# Minibinder edits against a Planctomycetota HAD family hydrolase

The target is a HAD family hydrolase from Planctomycetota.

Target sequence: MNIAFDIDDTITRHPVFFALVSQALVQAGHRVLILTFRDEHYRETTEADLHTWGITYDQLICWSMETCDLADIDTWKAEECRRHGVDVFFEDDPDVLARVDAATVCFMPFGSVSKSQKWNLTTARR

Starting binder sequence: MKRKISSGKLMAILNYYFLKNEPLFEEAARLARDGARAEEGEELYEELKRILRRDLIAWLEENGYEYDEEEVDEDIEDVVRVFREQNA

Backbone model:
């Protein structure tokens, strides 16, 4: 299967859990995708954070202000799920999830091991 | 009924408006490093923060999101502070 994870307020709520799940899925022969609004400009910083948390993934898919229109911000992830054949998607944004095809199994995480720290482009370790 | 914006989405929108003004942020940094013109640099940073705030709030309101003005101001200050540190 193809399983996609959002980063902010998804992986970051429970990084130990998502590290374990991502590793188990890849070991079982599934494909793990990371699908994030963290801009393509900050790809290296995003990859460093994923490695620090221990996330195992096959592909990182980033939003890009250069190629993506803000008018599509609620539909972009749903289109990427369709394009990549995503079977399962973990995402915290209900407006995004509302646009995902009904055939995709969606999970919205709750709870957090710590208070959410807001991410921004400058604190993502440029 | 207003809804809460996700953290990732908010930062994508703030990043969009910041990057639209990046040449002016670079000018503010240059001025701030020039001792004779440092006050002009500080004034430009303050104007750019006002522009970011105006544009971000306008977008949130147009799209029906609730927001806390103090939290918006804190997010903008954080982005600008880190930019200034990286361009000092």
């Amino acid at each position: 299967m193809n399983i996609a994870f959002d980063i902010d307020d998804t992986i970051t709520r429970h990084p130990v859990f998502f590290a374990l799940v991502s590793q188990a899925l890849v070991q079982a022969g599934h494909r793990v995708l990371i699908l994030t609004f963290r801009d393509e400009h900050y790809r290296e910083t995003t990859e460093a954070d994923l490695h620090t948390w221990g996330i195992t993934y096959d592909q990182l898919i980033c939003w890009s202000m250069e190629t993506c229109d803000l008018a599509d911000i609620d539909t972009w992830k749903a289109e990427e799920c369709r394009r990549h054949g995503v079977d399962v998607f973990f995402e915290d944004d209900p407006d995004v999830l509302a646009r995902v095809d009904a055939a995709t199994v969606c999970f919205m995480p709750f709870g957090s091991v710590s208070k959410s720290q807001k991410w921004n482009l400058t604190t993502a370790r440029r | 009924m207003k809804r809460k914006i996700s953290s990732g989405k908010l930062m994508a929108i703030l990043n969009y408006y910041f990057l639209k003004n990046e040449p002016l942020f670079e000018e503010a940094a240059r001025l701030a490093r020039d001792g004779a013109r440092a006050e002009e640099g500080e004034e430009l940073y303050e104007e750019l923060k006002r522009i970011l705030r105006r544009d971000l709030i306008a977008w949130l309101e147009e799209n029906g999101y609730e927001y806390d003005e103090e939290e918006v101001d804190e997010d903008i200050e954080d982005v600008v502070r880190v930019f200034r540190e990286q361009n000092a």

All structures here are computer models, and the binding outcomes are predictions drawn from them, not measurements.

## Helix 1 and the loop before it

Swap in S6A/M11F/L19F and the binder is predicted to bind about like its parent, the starting design. In the leading loop, A6 stays against target D93 but loses serine's hydrogen bond. On helix 1, F11 extends methionine's contact with target W119 to Y42, N120 and L121, while F19 meets target M65 as leucine does. Gains and losses may cancel, and the parent stays.

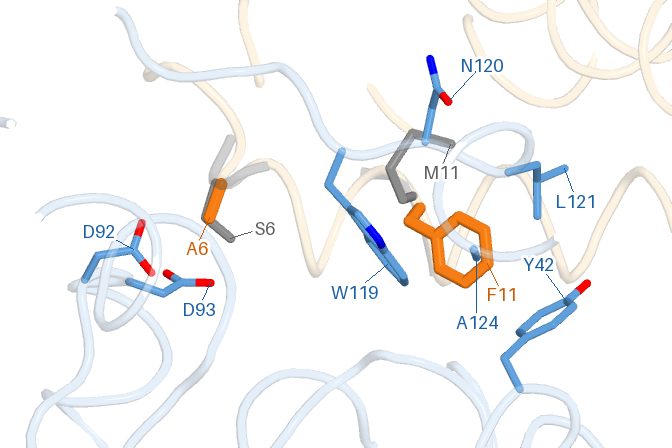
M11F and S6A near target Y42, D93, W119 and L121, with old side chains gray, new ones orange and target residues blue. Throughout, dashed lines are the polar contacts of just the one model drawn; the text goes by what most predictions agree on, which may be fewer bonds.

Once N15L/Y17F/L19F is introduced, the modeled binding becomes neither clearly tighter nor weaker. Binder position 15 trades target L121 for Y42, F19 again rests on target M65, and position 17 has no lasting contact in either form. Binder W59 and D78 pick up contacts, but binder Y65 loses its hydrogen bond to target D95. None of the edits is kept.

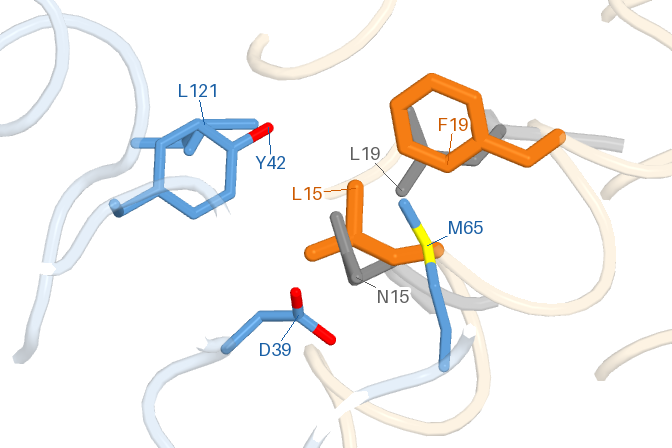
N15L and L19F with target D39, Y42, M65 and L121.

Following S7T/L19F/A38S, the binder is expected to hold the target more strongly. Serine 7 only grazes the target, whereas threonine sits against target D8 and hydrogen-bonds to D9. Binder F19 now reaches target Y42 as well as M65, and loop position 38 makes no stable contact. Since L19F also appears in both neutral candidates, T7 is a plausible contributor, adding a methyl while keeping a hydroxyl, but it is not tested alone. This candidate becomes the parent.

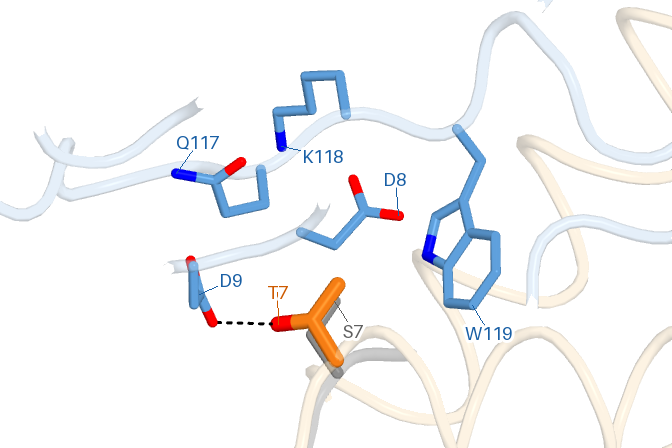
S7T beside target D8, D9, K118 and W119.

## Helix 4 and the target's charged residues

For E22D/Q86F/N87L, the direction of predicted binding is downward. On helix 4, F86 lies against target Y42 and T45, where glutamine only brushes T123 and A124. Binder D22 and L87 find no regular partner. The binder shifts, and its N15 loses both its hydrogen bond and its packing with target Y42, which may outweigh the new ring's contacts. The parent is unchanged.

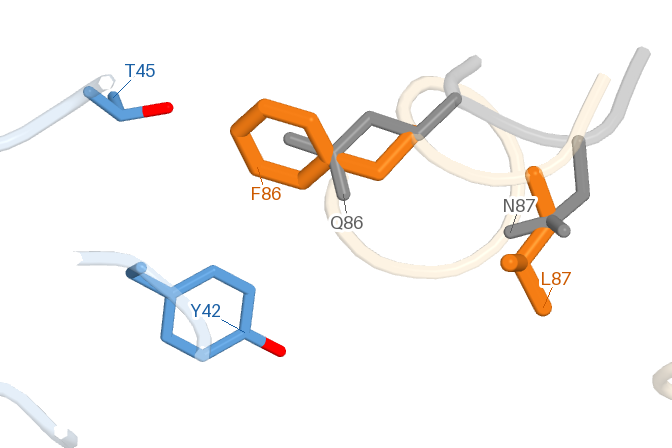
Q86F and N87L with target Y42 and T45, the old binder overlaid on the new pose.

Against the target, the K9R/F83L candidate performs worse than the parent in the model. Binder K9, on helix 1, lays its chain along target F37 and I73 and forms salt bridges with D74, D93 and D95. Arginine keeps all of this except the D95 bridge, so its broader tip may fit the acidic cluster less well. Binder position 83 also moves from target T123 to Y42, leaving the cause uncertain. Both edits are dropped.

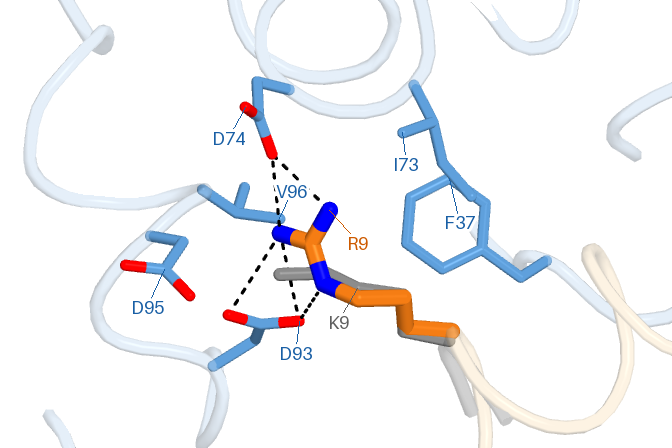
K9R among target F37, I73, D74, D93 and D95.

Swap in L10E/E74F and the computed binding ends up much like the parent's. Binder position 10 exchanges a hydrophobic contact with target W119 for a salt bridge to K118, perhaps an even trade. Binder position 74, on helix 4, engages nothing consistently as either residue, and binder N15 lets go of target Y42. The parent stays.

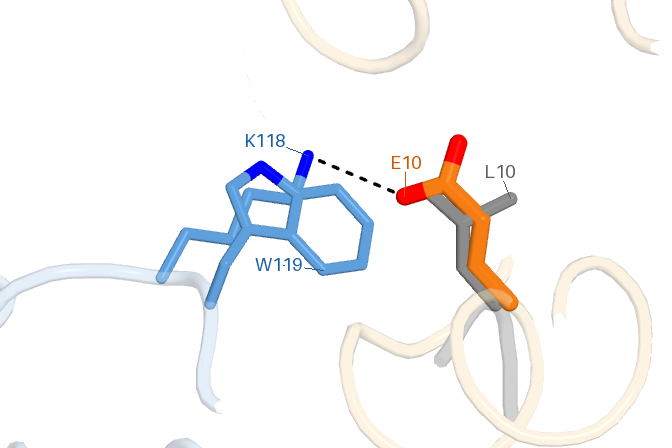
L10E next to target K118 and W119.

## Helix 1 and the supporting helices

Once N15S/F25Y/A58G is introduced, the binder becomes a tighter one by prediction. The smaller S15 gives up asparagine's hydrogen bond and packing with target Y42 and settles against D39. Y25, on helix 2, just reaches target H41, and G58, on helix 3, has no lasting contact. The binder repositions, bringing its M11 to target R38 and its A12 to W63, while its K9 leaves F37. The new seating may matter more than any one contact. All three edits are carried forward.

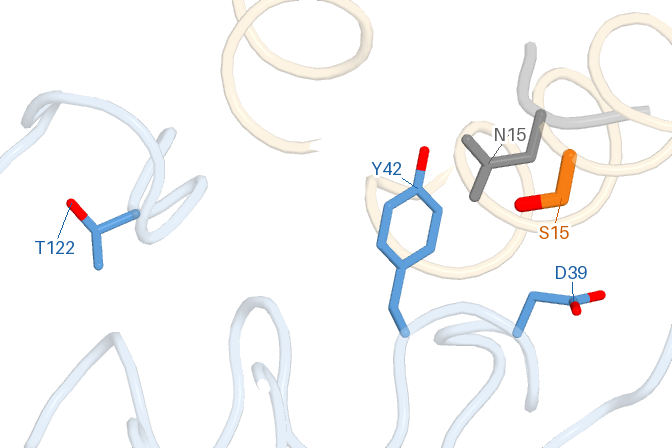
N15S with target D39, Y42 and T122.

Following W59M/Y65W, predicted binding is much weaker. M59, on helix 3, meets target L70 more fully than tryptophan does, and binder loop position 65 goes from grazing target D95 to leaning on I73. However, the pose changes, separating binder K4 from target R125 and binder M11 from R38. The local gains do not explain so large a drop, and the parent is retained.

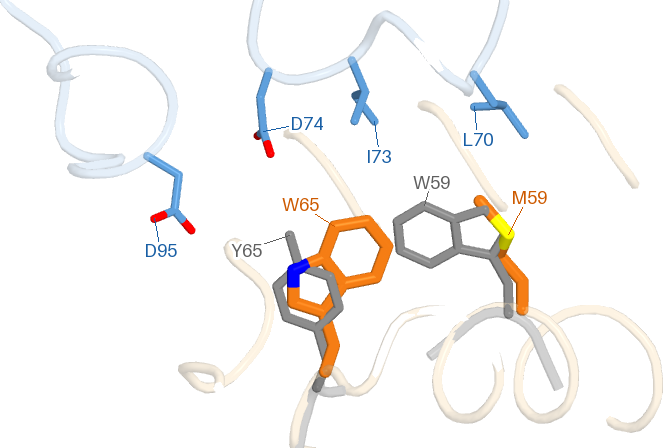
Y65W and W59M near target L70, I73, D74 and D95.

With S6L/T7V/D75S, expected binding heads sharply downward. The model cannot place this binder reliably, so its new contacts are unknown. In the parent, S6 hydrogen-bonds to target D93 and T7 to D9, while binder D75 only skims L121. Leucine and valine remove both hydroxyls, plausibly leaving these aspartates facing nonpolar groups. The earlier S6A candidate tolerates losing one hydroxyl, so leucine's bulk or the double loss may matter. The candidate is discarded.

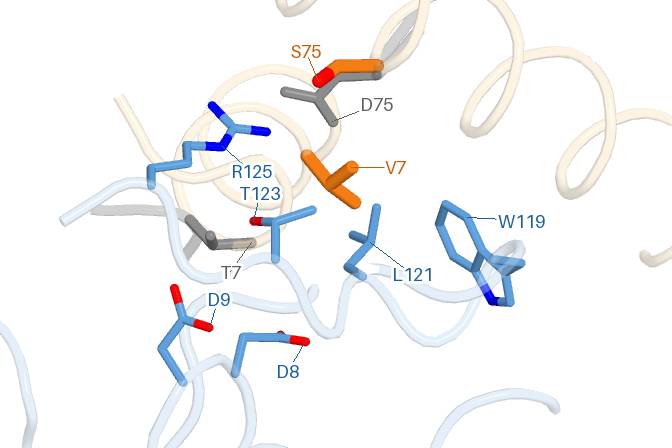
T7V and D75S with target D8, D9, W119 and L121, the variant overlaid on the earlier design's pose.

Against the target, I5R/K9N/F19M is predicted to do far worse than the parent. Again no dependable pose emerges. Asparagine lacks the charge and reach with which binder K9 bridges target D74, D93 and D95. Methionine removes the binder ring lying against target H41, Y42 and M65, and R5 puts a positive charge where isoleucine brushes target R125. Any of these could contribute, and none is kept.

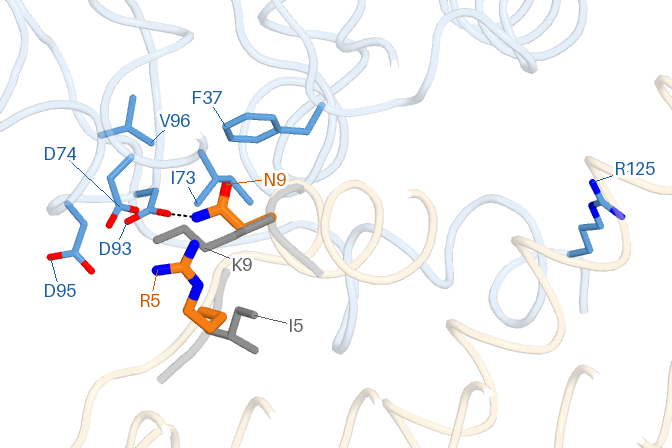
K9N and I5R with target I73, D74, D93, D95 and R125.

Swap in M11Y/W59Y and the model gives a stronger binder. Y11 keeps only target D8 from methionine's contacts with D8, R38, W119 and L121, while Y59 turns a glancing contact with target L70 into firm packing. Binder R3 gains a salt bridge to target D74, binder K9 regains F37, and binder V82 reaches T45. The benefit may lie in this overall fit, since M59 also meets L70 in a much poorer candidate. Both tyrosines enter the parent.

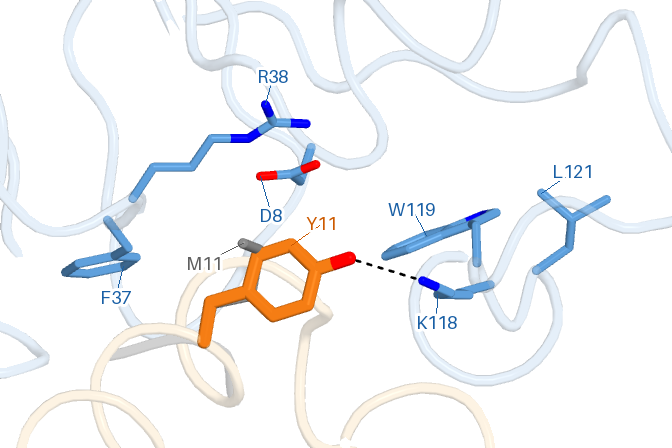
M11Y among target D8, F37, R38, W119 and L121.

Once E27K/A29L/D75S is introduced, computed binding becomes tighter. Binder positions 27 and 29, on helix 2, and 75, on helix 4, have no persistent target contact before or after. Elsewhere, binder Y11 gains a hydrogen bond to target W119 and binder V79 meets Y42, while K9 draws against target D93 and loses its D95 bridge. The effect looks indirect: removing two acids and adding a lysine may suit an aspartate-rich site, but the contacts do not establish this. This candidate is the new parent.

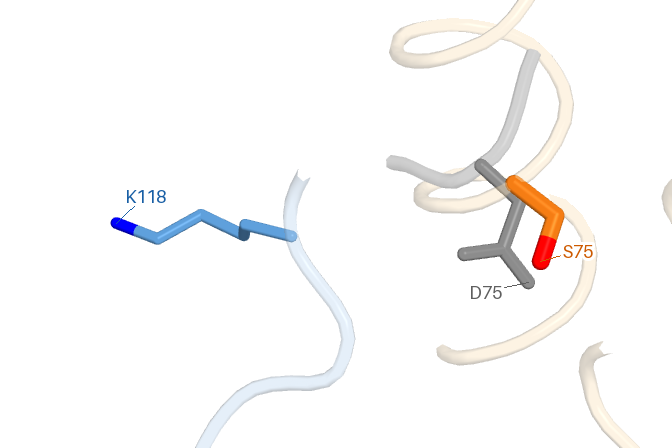
D75S with target K118.

## The aspartate cluster and the aromatic surfaces

Following K9L/A36E/E85R, the binder is expected to bind more weakly. Leucine preserves lysine's hydrophobic contacts with target F37 and I73 but cannot form its salt bridges to D74 and D93, suggesting that packing alone is not enough here. Binder E36 has no regular partner, R85 only grazes target T45, and Y11 loses its hydrogen bond to target W119. The parent stays.

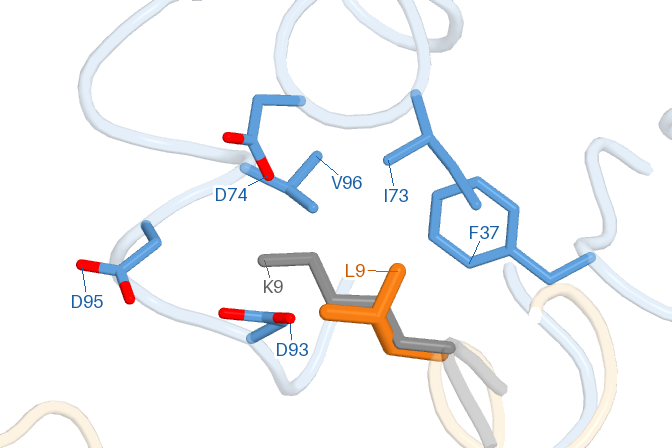
K9L among target F37, I73, D74, D93 and D95.

For G8A/F19Y, the predicted direction is steeply downward. Binder G8 sits in light contact with target D8 and F37, and alanine presses against F37, R38 and W119. Y19 keeps target M65 but loses phenylalanine's contacts with H41 and Y42. The binder shifts, pulling its S6 off target D93 and its T7 off D8. There may be too little room for the added methyl, the added hydroxyl or both. Neither edit is kept.

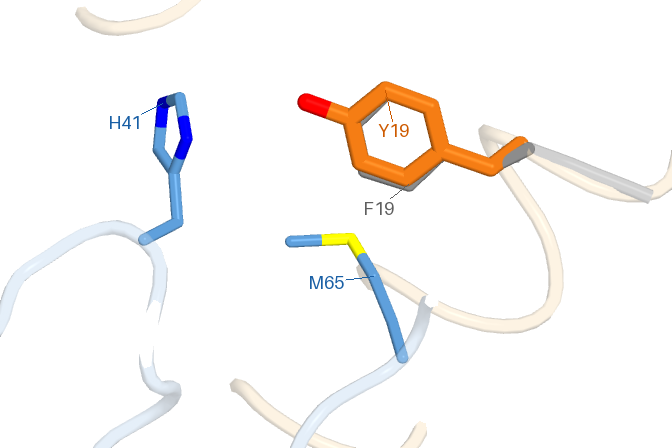
F19Y with target H41 and M65, the old binder overlaid on the new pose.

Against the target, K9A/Y11V/E71K fares far worse than the parent in the prediction. A9 loses both salt bridges and scarcely reaches target F37, I73 and D93. V11 gives up tyrosine's contacts with target D8 and W119, hydrogen bond included, and only skims F37 and R38. Binder K71 just brushes target L121. Shortening two interface side chains probably loosens the fit: the pose moves, and binder D78 and F83 leave target W119 and Y42. The parent is retained.

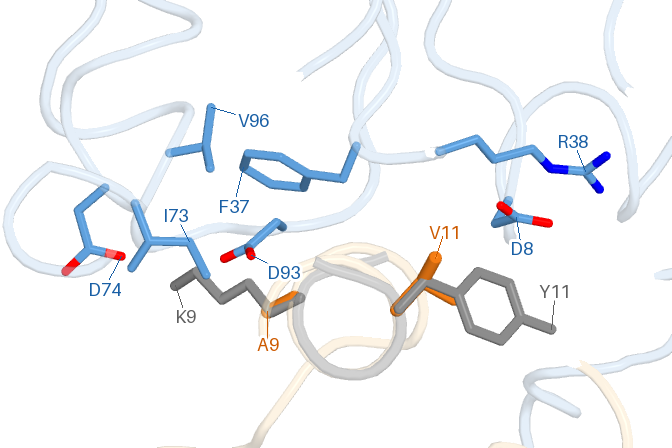
K9A and Y11V with target D8, F37, R38, I73, D74 and D93.

Swap in R3Y/S6A/V82D and the binder ends up much weaker in the model. Binder position 3 abandons its salt bridges with target D74 and D95 for contacts with T123, A124 and R126, and A6 again lacks the hydrogen bond to target D93. D82 puts a charge against target Y42 and T45 and loses valine's contact with W119. The pose shifts. Because S6A also occurs in a neutral candidate, the other two edits are likelier causes, though neither is isolated. The parent stays.

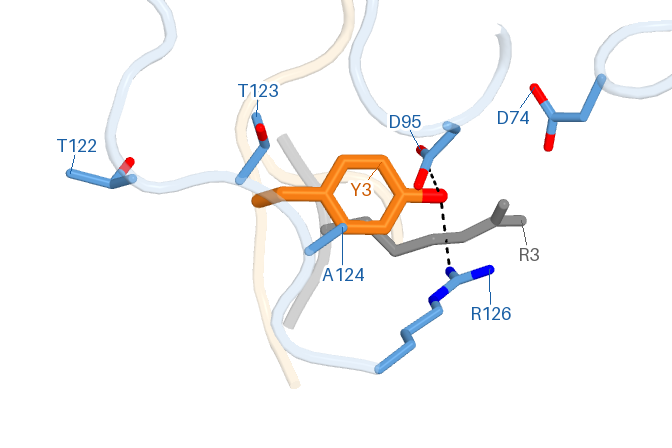
R3Y with target D74, D95, T123, A124 and R126.

## What the target wants from a binder

The best design is the parent established by E27K/A29L/D75S, which also carries S7T/L19F/A38S, N15S/F25Y/A58G and M11Y/W59Y. It is predicted to bind far better than the starting design, and its interface is modeled with confidence.

Final binder sequence: MKRKISTGKLYAILSYYFFKNEPLYEKALRLARDGARSEEGEELYEELKRILRRDLIGYLEENGYEYDEEEVDESIEDVVRVFREQNA

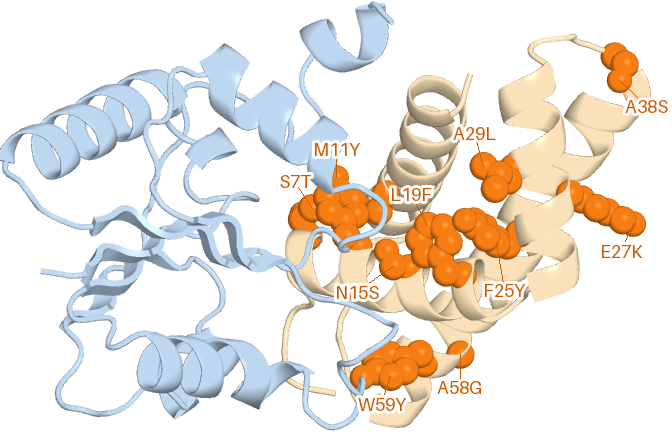
The whole final complex, with the target pale blue, the binder pale orange and side chains that differ from the start as orange spheres.

The predictions favor positive and hydroxyl-bearing side chains facing the target's aspartates. Binder R3 bridges target D74 and D95, while K9 bridges D74 and D93 and lies along F37 and I73. Every candidate replacing K9 does worse, even with arginine. Binder S6 and T7 hydrogen-bond to target D93 and D9, though the S6 bond appears dispensable in the starting design.

Further along helix 1, the favored pattern mixes small residues with rings. Binder G8, A12 and S15 sit by target F37, W63 and D39. Binder Y11 meets target D8 and W119, and F19 spans H41, Y42 and M65. Binder I13 covers target I73, with Y16 and helix 3's Y59 against L70. On helix 4, hydrophobic V79, V82 and F83 gather around target Y42, Q86 hydrogen-bonds to T45 and the H41 backbone, and D78 rests on W119.

Since the edits come in groups, these preferences are inferences. The predictions argue against removing the charge at binder position 3 or 9, making both 6 and 7 nonpolar, enlarging 8, shrinking 11 to valine, replacing F19 with methionine or tyrosine, and placing an acid at 82. They also give no reason to prize extra hydrophobic contact that displaces the binder from its existing partners.